Scientist: The target is a VOC domain-containing protein from Rhodospirillales, and its site is made of strands, loops and a little helix.

Target sequence: MMRIGFLPSDFNPMILMLGEAEDCRALGGVLRQFARDGRDVALRDLGFCRAAGVDMVLTAAPGPAGVHPSGDHRFIWRVPPDLAAQFADRLDDLAEPGRVAGSEALDCDTADGIAVKVSRGEYTDDFLRAD

Starting minibinder sequence: SIDERTFRRYVFDYEILAEKRDGFTGKQRRLFEAMGRLIEAYERTKSKKILYEIMIIVITMNDLL

Folding the sequences together gives this model.
Amino acid sequence: MMRIGFLPSDFNPMILMLGEAEDCRALGGVLRQFARDGRDVALRDLGFCRAAGVDMVLTAAPGPAGVHPSGDHRFIWRVPPDLAAQFADRLDDLAEPGRVAGSEALDCDTADGIAVKVSRGEYTDDFLRAD
Amino acid sequence: SIDERTFRRYVFDYEILAEKRDGFTGKQRRLFEAMGRLIEAYERTKSKKILYEIMIIVITMNDLL
Repeated sequence: MMRIGFLPSDFNPMILMLGEAEDCRALGGVLRQFARDGRDVALRDLGFCRAAGVDMVLTAAPGPAGVHPSGDHRFIWRVPPDLAAQFADRLDDLAEPGRVAGSEALDCDTADGIAVKVSRGEYTDDFLRAD
Repeated sequence: SIDERTFRRYVFDYEILAEKRDGFTGKQRRLFEAMGRLIEAYERTKSKKILYEIMIIVITMNDLL
């Protein structure tokens, strides 16, 4: 189960995603398919995702790249298709059977976007709470 | 205390990041500089909110640690 949280911050807000190898691989598959077809993906609709208080939609729609607030507990994740394929490759690497732990940043190199980190084996769910 | 042990670990992490600063992107440099200011502010105030802000920067930059 990929567990997703928003960490509010005055300086560096973050979407933090915690999962096992299979969750990383599943998210990589979602991003790779998104790179092919450009169809919006609501993460809450994914059976392997659990996102208490985070309603995030992955989209190719025009606008600033990266994660941006779109309402109360709602976020738009704008990812160019070529970068989505690169993110999928990073998640496949994170899921390698010989790897015990690690993380991958899925940032879109924008100054104003909310950071995205996917981590395996590094953090407990206590880190998904704001305090 | 747990907070003081946690803070000392973040100061250690800051020192590791300082060794790598020549290679920082603009975003990484801004976060590193904010972390230094937050460390100084935690020493003065012992604010849990400041400790939380430092934690988020550490998580963001943890691939450099």

How do they meet?

Colleague: All structures and outcomes here are computed predictions, not measurements. The 65-residue binder mainly uses its third helix, which lies against the target's loop from Pro8 to Asn12 and reaches across target Met14 and Leu16 to Lys117 and Tyr123.

Scientist: With binder Thr6 to Asp, does it attach better than before?

Colleague: No, it is predicted to attach about as before. Neither side chain at this first-helix position steadily touches the target. A salt bridge appears between binder Asp63 and target Lys117 without evident benefit, so the start remains the running best.

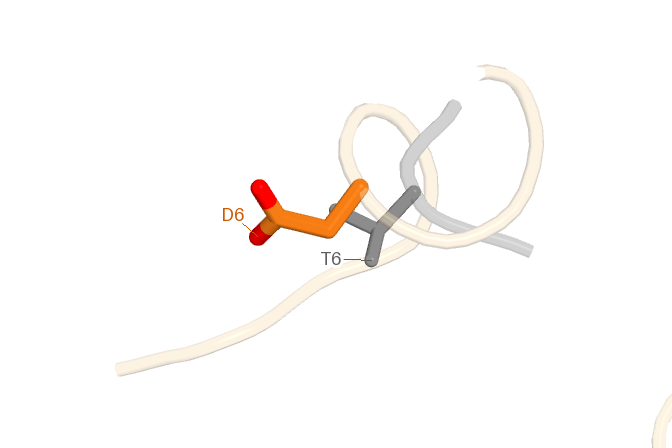
Binder Thr6 to Asp, with the old side chain gray and the new orange; target residues, blue in close-ups, are too distant to appear here. These views use one predicted model apiece and draw its polar contacts as dashes; the text counts only contacts that most of the models share.

Scientist: How does Glu43 to Ala alter the interaction?

Colleague: The predicted interaction is enhanced, and Ala43 is carried forward. This second-helix position has no lasting target contact before or after. Binder Asp63 pairs with target Lys117, but it does so in the previous mutant too, so contacts don't explain the gain. Alanine may help by favoring the helix.

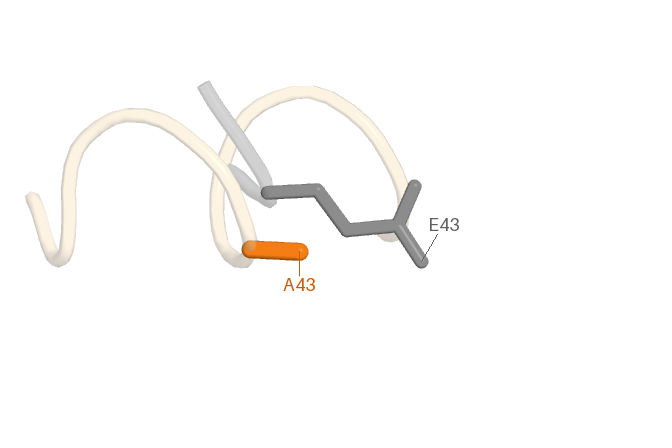
Binder Glu43 to Ala, with no target residue near enough to draw.

Scientist: Does Asn62 to His leave affinity intact?

Colleague: No, predicted affinity drops sharply. Near the end of the third helix, Asn62 hydrogen-bonds to target Ser103, Lys117, Glu122 and Tyr123. Histidine rests against Glu122 and Tyr123 but bonds only to Tyr123, and binder Asp63 loses its salt bridge. The ring probably cannot reproduce the small amide's geometry.

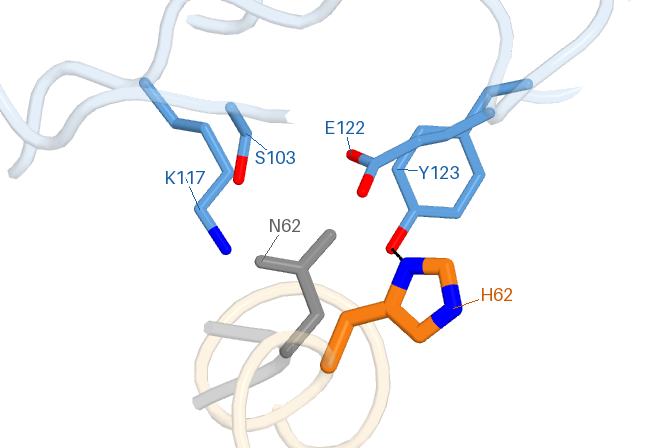
Binder Asn62 to His, with target Ser103, Lys117, Glu122 and Tyr123.

Scientist: Does Asn62 to Gln improve affinity?

Colleague: No, computed affinity falls steeply. Glutamine offers the same amide one carbon farther out, yet keeps only the hydrogen bond to target Tyr123. Binder Asp63 again loses its salt bridge. Reach seems to matter as well as chemistry.

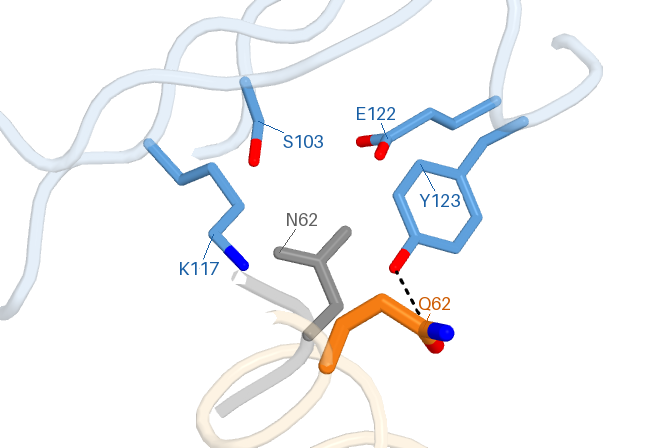
Binder Asn62 to Gln, with target Ser103, Lys117, Glu122 and Tyr123.

Scientist: Does Tyr52 to Val damage the interface?

Colleague: Yes, binding is expected to suffer badly. From the third helix, Tyr52 lies against target Pro8 and Ala130 and hydrogen-bonds to the Pro8 backbone. Valine retains only Ala130, probably because it is short and has no polar tip. Binder Ile57 also loses touch with target Phe11.

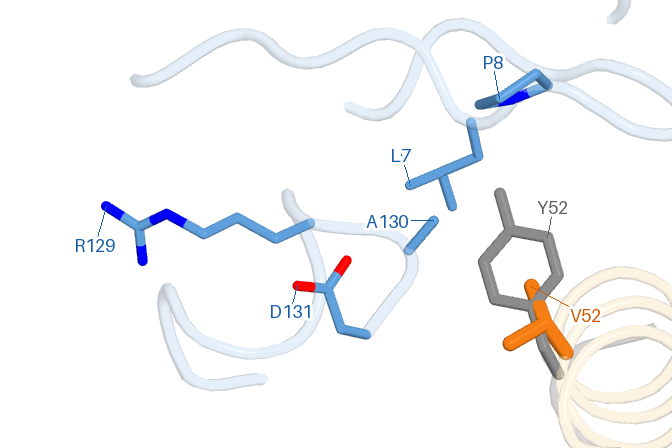
Binder Tyr52 to Val, with target Leu7, Pro8, Arg129, Ala130 and Asp131.

Scientist: Does the Ile59 to Val mutant bind more tightly than the running best?

Colleague: No, less tightly, by prediction. Ile59, also in the third helix, nestles against target Met14, Leu16 and Tyr123 while its backbone bonds to Lys117. Valine keeps all this and adds target Phe127, so the contacts alone don't explain the loss. With one carbon fewer, it may fill this hydrophobic patch less completely.

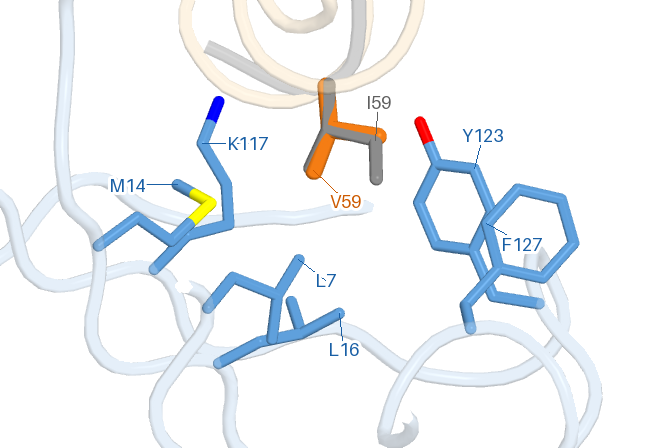
Binder Ile59 to Val, with target Met14, Leu16, Lys117, Tyr123 and Phe127.

Scientist: After Asn62 to Tyr, does the binder attach better?

Colleague: No, it is predicted to attach far less well. No reliable bound arrangement emerges, so the new contacts are unknown. The large ring may not fit the polar niche that asparagine occupies.

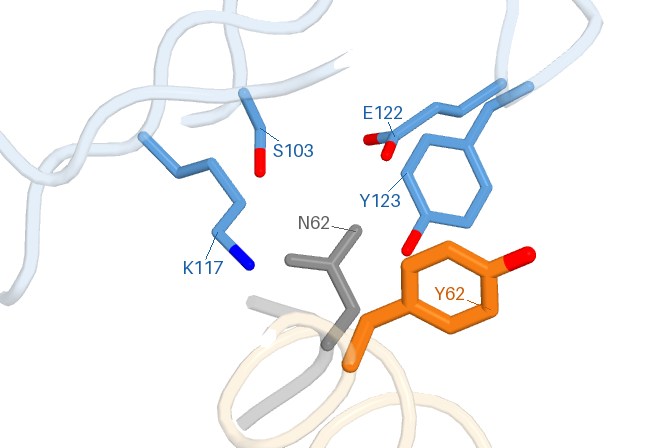
Binder Asn62 to Tyr, with target Ser103, Lys117, Glu122 and Tyr123.

Scientist: What does Asn62 to Leu do to the interaction?

Colleague: The modelled interaction is greatly diminished, and the binder's placement is again uncertain. Leucine resembles asparagine in shape, but its side chain cannot hydrogen-bond, which suggests that shape alone is insufficient here.

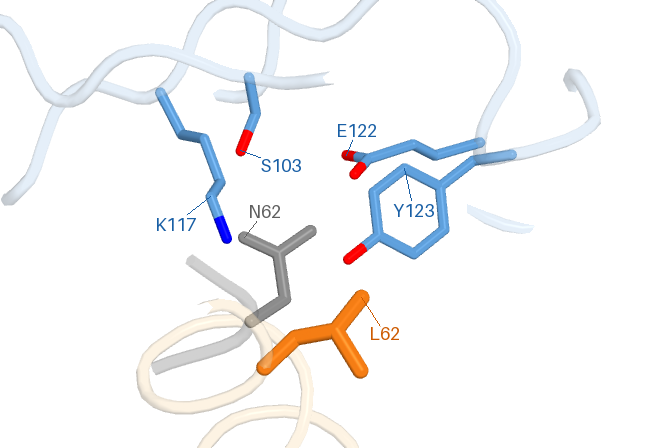
Binder Asn62 to Leu, with target Ser103, Lys117, Glu122 and Tyr123.

Scientist: Is affinity intact after Ile59 to Tyr?

Colleague: No, predicted affinity drops a long way, and the complex is too uncertain to assign contacts. A bulky ring with a polar tip may overfill the space that isoleucine takes beside target Met14, Leu16 and Tyr123.

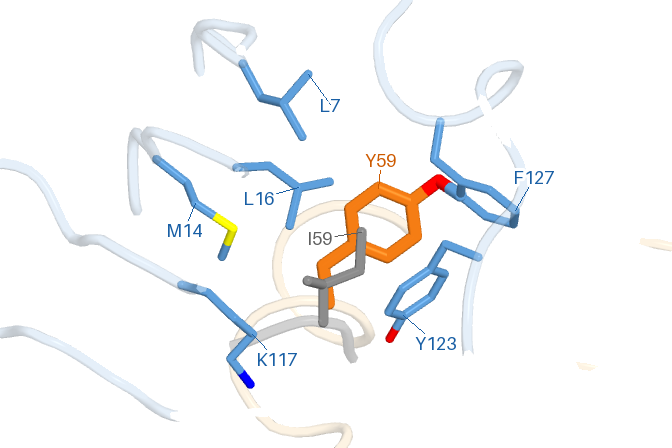
Binder Ile59 to Tyr, with target Met14, Leu16, Lys117, Tyr123 and Phe127.

Scientist: Does affinity improve with Ile56 to Asn?

Colleague: No, computed affinity is much lower. Midway along the third helix, Ile56 touches target Leu7 and Asn12. Asparagine hydrogen-bonds to the side chain and backbone of Asn12 but gives up Leu7. Binder Ile57 and Thr60 also lose target Phe11 and Met14, respectively. The new bonds, and some new contacts nearby, apparently cannot repay the lost hydrophobic packing.

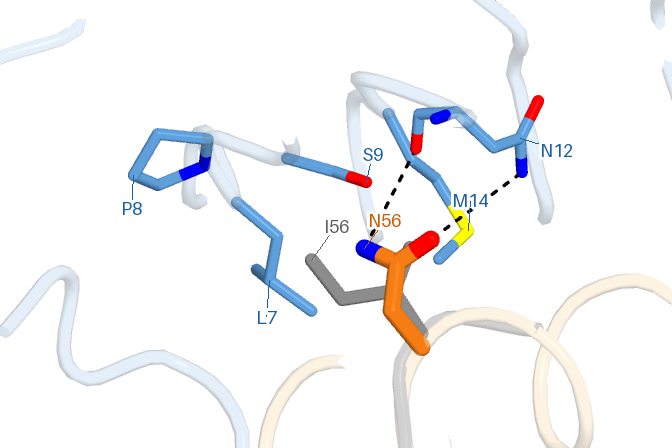
Binder Ile56 to Asn, with target Leu7, Pro8, Ser9, Asn12 and Met14.

Scientist: Does Lys27 to Tyr harm the interface?

Colleague: Yes, predicted binding suffers greatly. Lys27, in the second helix, only grazes target Asp107 and Ala115, whereas tyrosine hydrogen-bonds to target Asn12. That hardly accounts for so large a loss, though removing a positive charge near Asp107 may contribute.

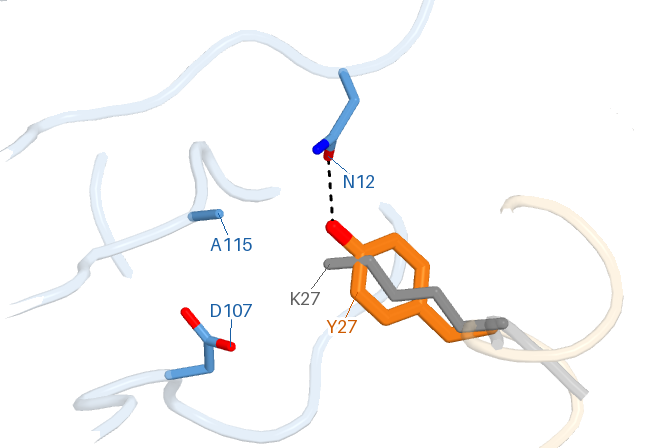
Binder Lys27 to Tyr, with target Asn12, Asp107 and Ala115.

Scientist: Does the Tyr52 to Arg mutant bind more tightly than the running best?

Colleague: Yes, it is predicted to bind more tightly, and Arg52 joins Ala43 in the running best. Arginine leaves target Pro8, hydrogen-bonds to the backbone of target Arg129 and lies along Ala130 and Asp131. Its length and positive charge plausibly suit this acidic end of the target chain. Among other shifts, binder Arg30 bonds to the backbone of target Phe11 and binder Asp63 loses its salt bridge, so the effect may not be purely local.

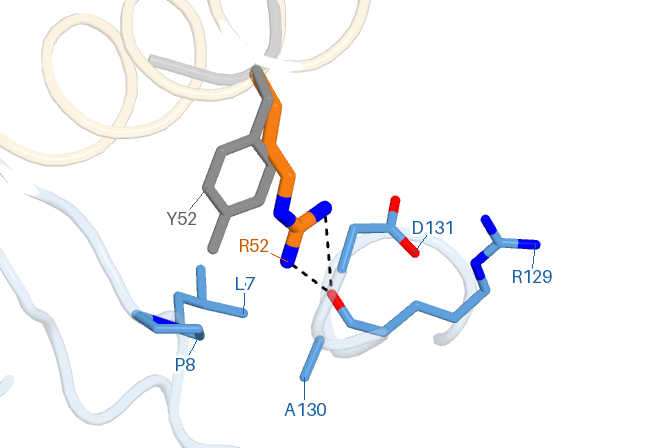
Binder Tyr52 to Arg, with target Leu7, Pro8, Arg129, Ala130 and Asp131.

Scientist: With Glu53 to Asp, does that design attach better?

Colleague: No, it is expected to attach much less well. Glu53, in the third helix, touches target Ser9 and Phe11, hydrogen-bonding to Ser9 and the backbone of target Asp10. Aspartate keeps Phe11 but loses those bonds, and binder Arg30 loses its bond to Phe11. The shorter acid remains near the negative Asp10, so it probably bears the repulsion without the compensation.

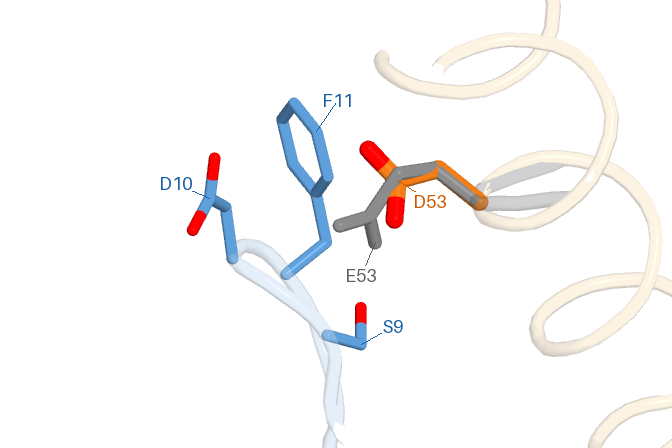
Binder Glu53 to Asp, with target Ser9, Asp10 and Phe11.

Scientist: How does Asn62 to Ser change the interaction?

Colleague: The predicted interaction is strongly diminished. In the running best, Asn62 bonds to target Lys117, Glu122 and Tyr123. Serine bonds to target Ser103 and Lys117 but seems too short to span across to Glu122 and Tyr123. The return of binder Asp63's salt bridge does not rescue it.

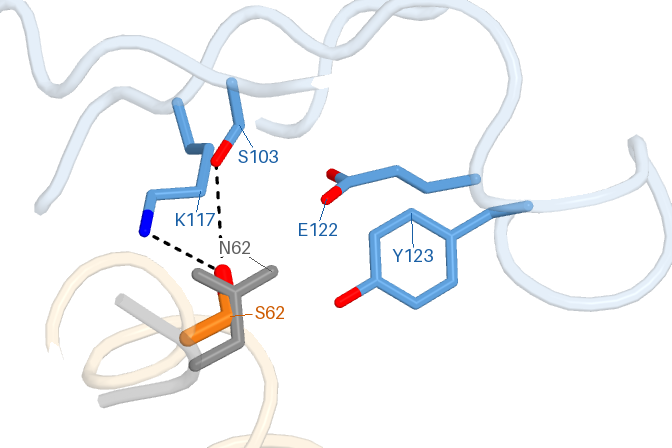
Binder Asn62 to Ser, with target Ser103, Lys117, Glu122 and Tyr123.

Scientist: Does Leu64 to Pro preserve affinity?

Colleague: No, modelled affinity drops heavily. Neither residue steadily touches the target, but the binder loses hydrogen bonds from its Thr60 backbone to target Lys117 and from its Asn62 to target Glu122. Proline lacks the backbone hydrogen a helix needs, and probably distorts the end of the third helix.

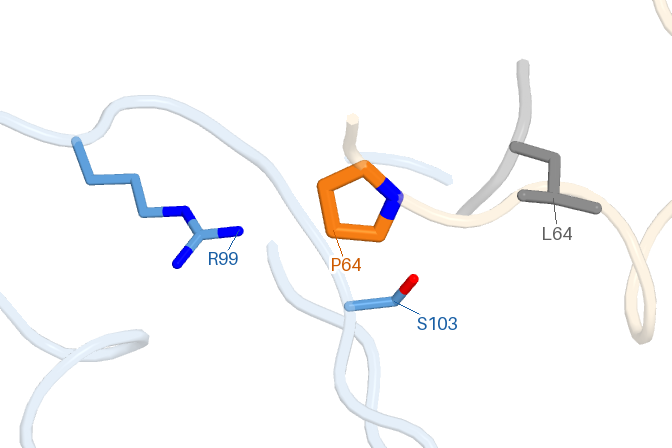
Binder Leu64 to Pro, with the old binder laid onto the new pose, beside target Arg99 and Ser103.

Scientist: Does Thr60 to Gln improve affinity?

Colleague: Yes, predicted affinity improves, and Gln60 is kept. Thr60, in the third helix, touches and hydrogen-bonds to target Asn12. Glutamine bonds to that residue's backbone instead and lies against target Met14 and Ala115, while its own backbone still bonds to Lys117. Binder Asp63 regains its salt bridge, although binder Arg30, Ala34 and Leu38 lose their contacts with target Phe11. The longer side chain seems to help by joining a polar bond to wider packing.

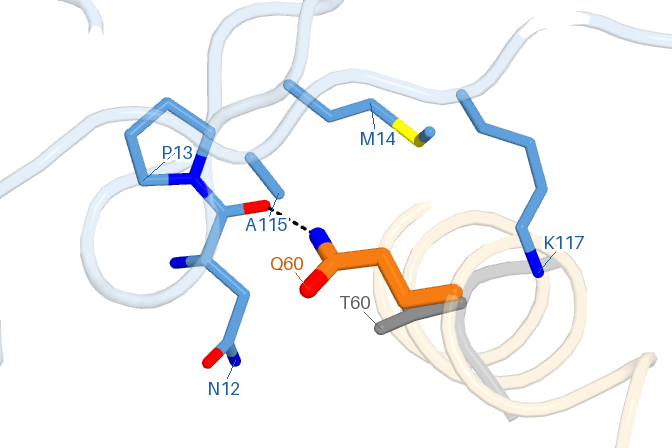
Binder Thr60 to Gln, with target Asn12, Pro13, Met14, Ala115 and Lys117.

Scientist: Which design is best overall?

Colleague: The one carrying Glu43 to Ala, Tyr52 to Arg and Thr60 to Gln. It is predicted to bind far better than the start, with a confidently modelled interface.

Final sequence: SIDERTFRRYVFDYEILAEKRDGFTGKQRRLFEAMGRLIEAYARTKSKKILREIMIIVIQMNDLL

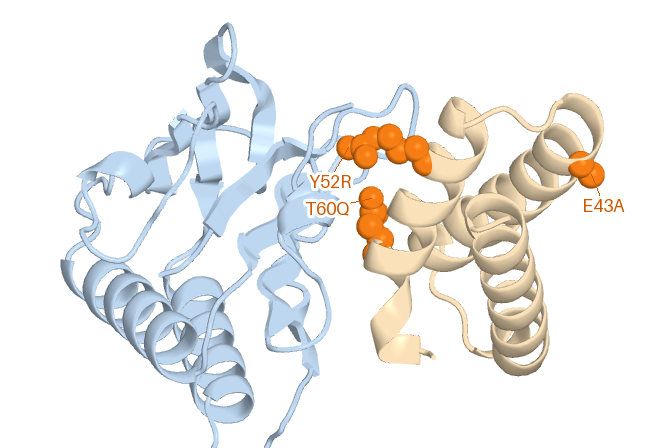
The final complex, with the target pale blue, the binder pale orange and the side chains that differ from the start as orange spheres.

Scientist: What does this target want from a binder?

Colleague: The predictions favor an intact third helix with a hydrophobic center and polar side chains of suitable length. Binder Ile56 and Ile59 cover target Leu7, Met14 and Leu16. Binder Asn62 bonds to target Ser103, Lys117, Glu122 and Tyr123, and every replacement tried is predicted to be far worse. Longer polar side chains are favored at the binder's Arg52 for the target's tail, Glu53 for target Ser9, and Gln60 for target Asn12, Met14 and Ala115. In the second helix, the predictions favor Ala43 away from the interface and Lys27, which pairs with target Asp107 in the final design.

They argue against valine at binder position 52, a shorter acid at 53, a polar amide at 56, a smaller or much bulkier residue at 59, tyrosine at 27 and proline near the end of the third helix.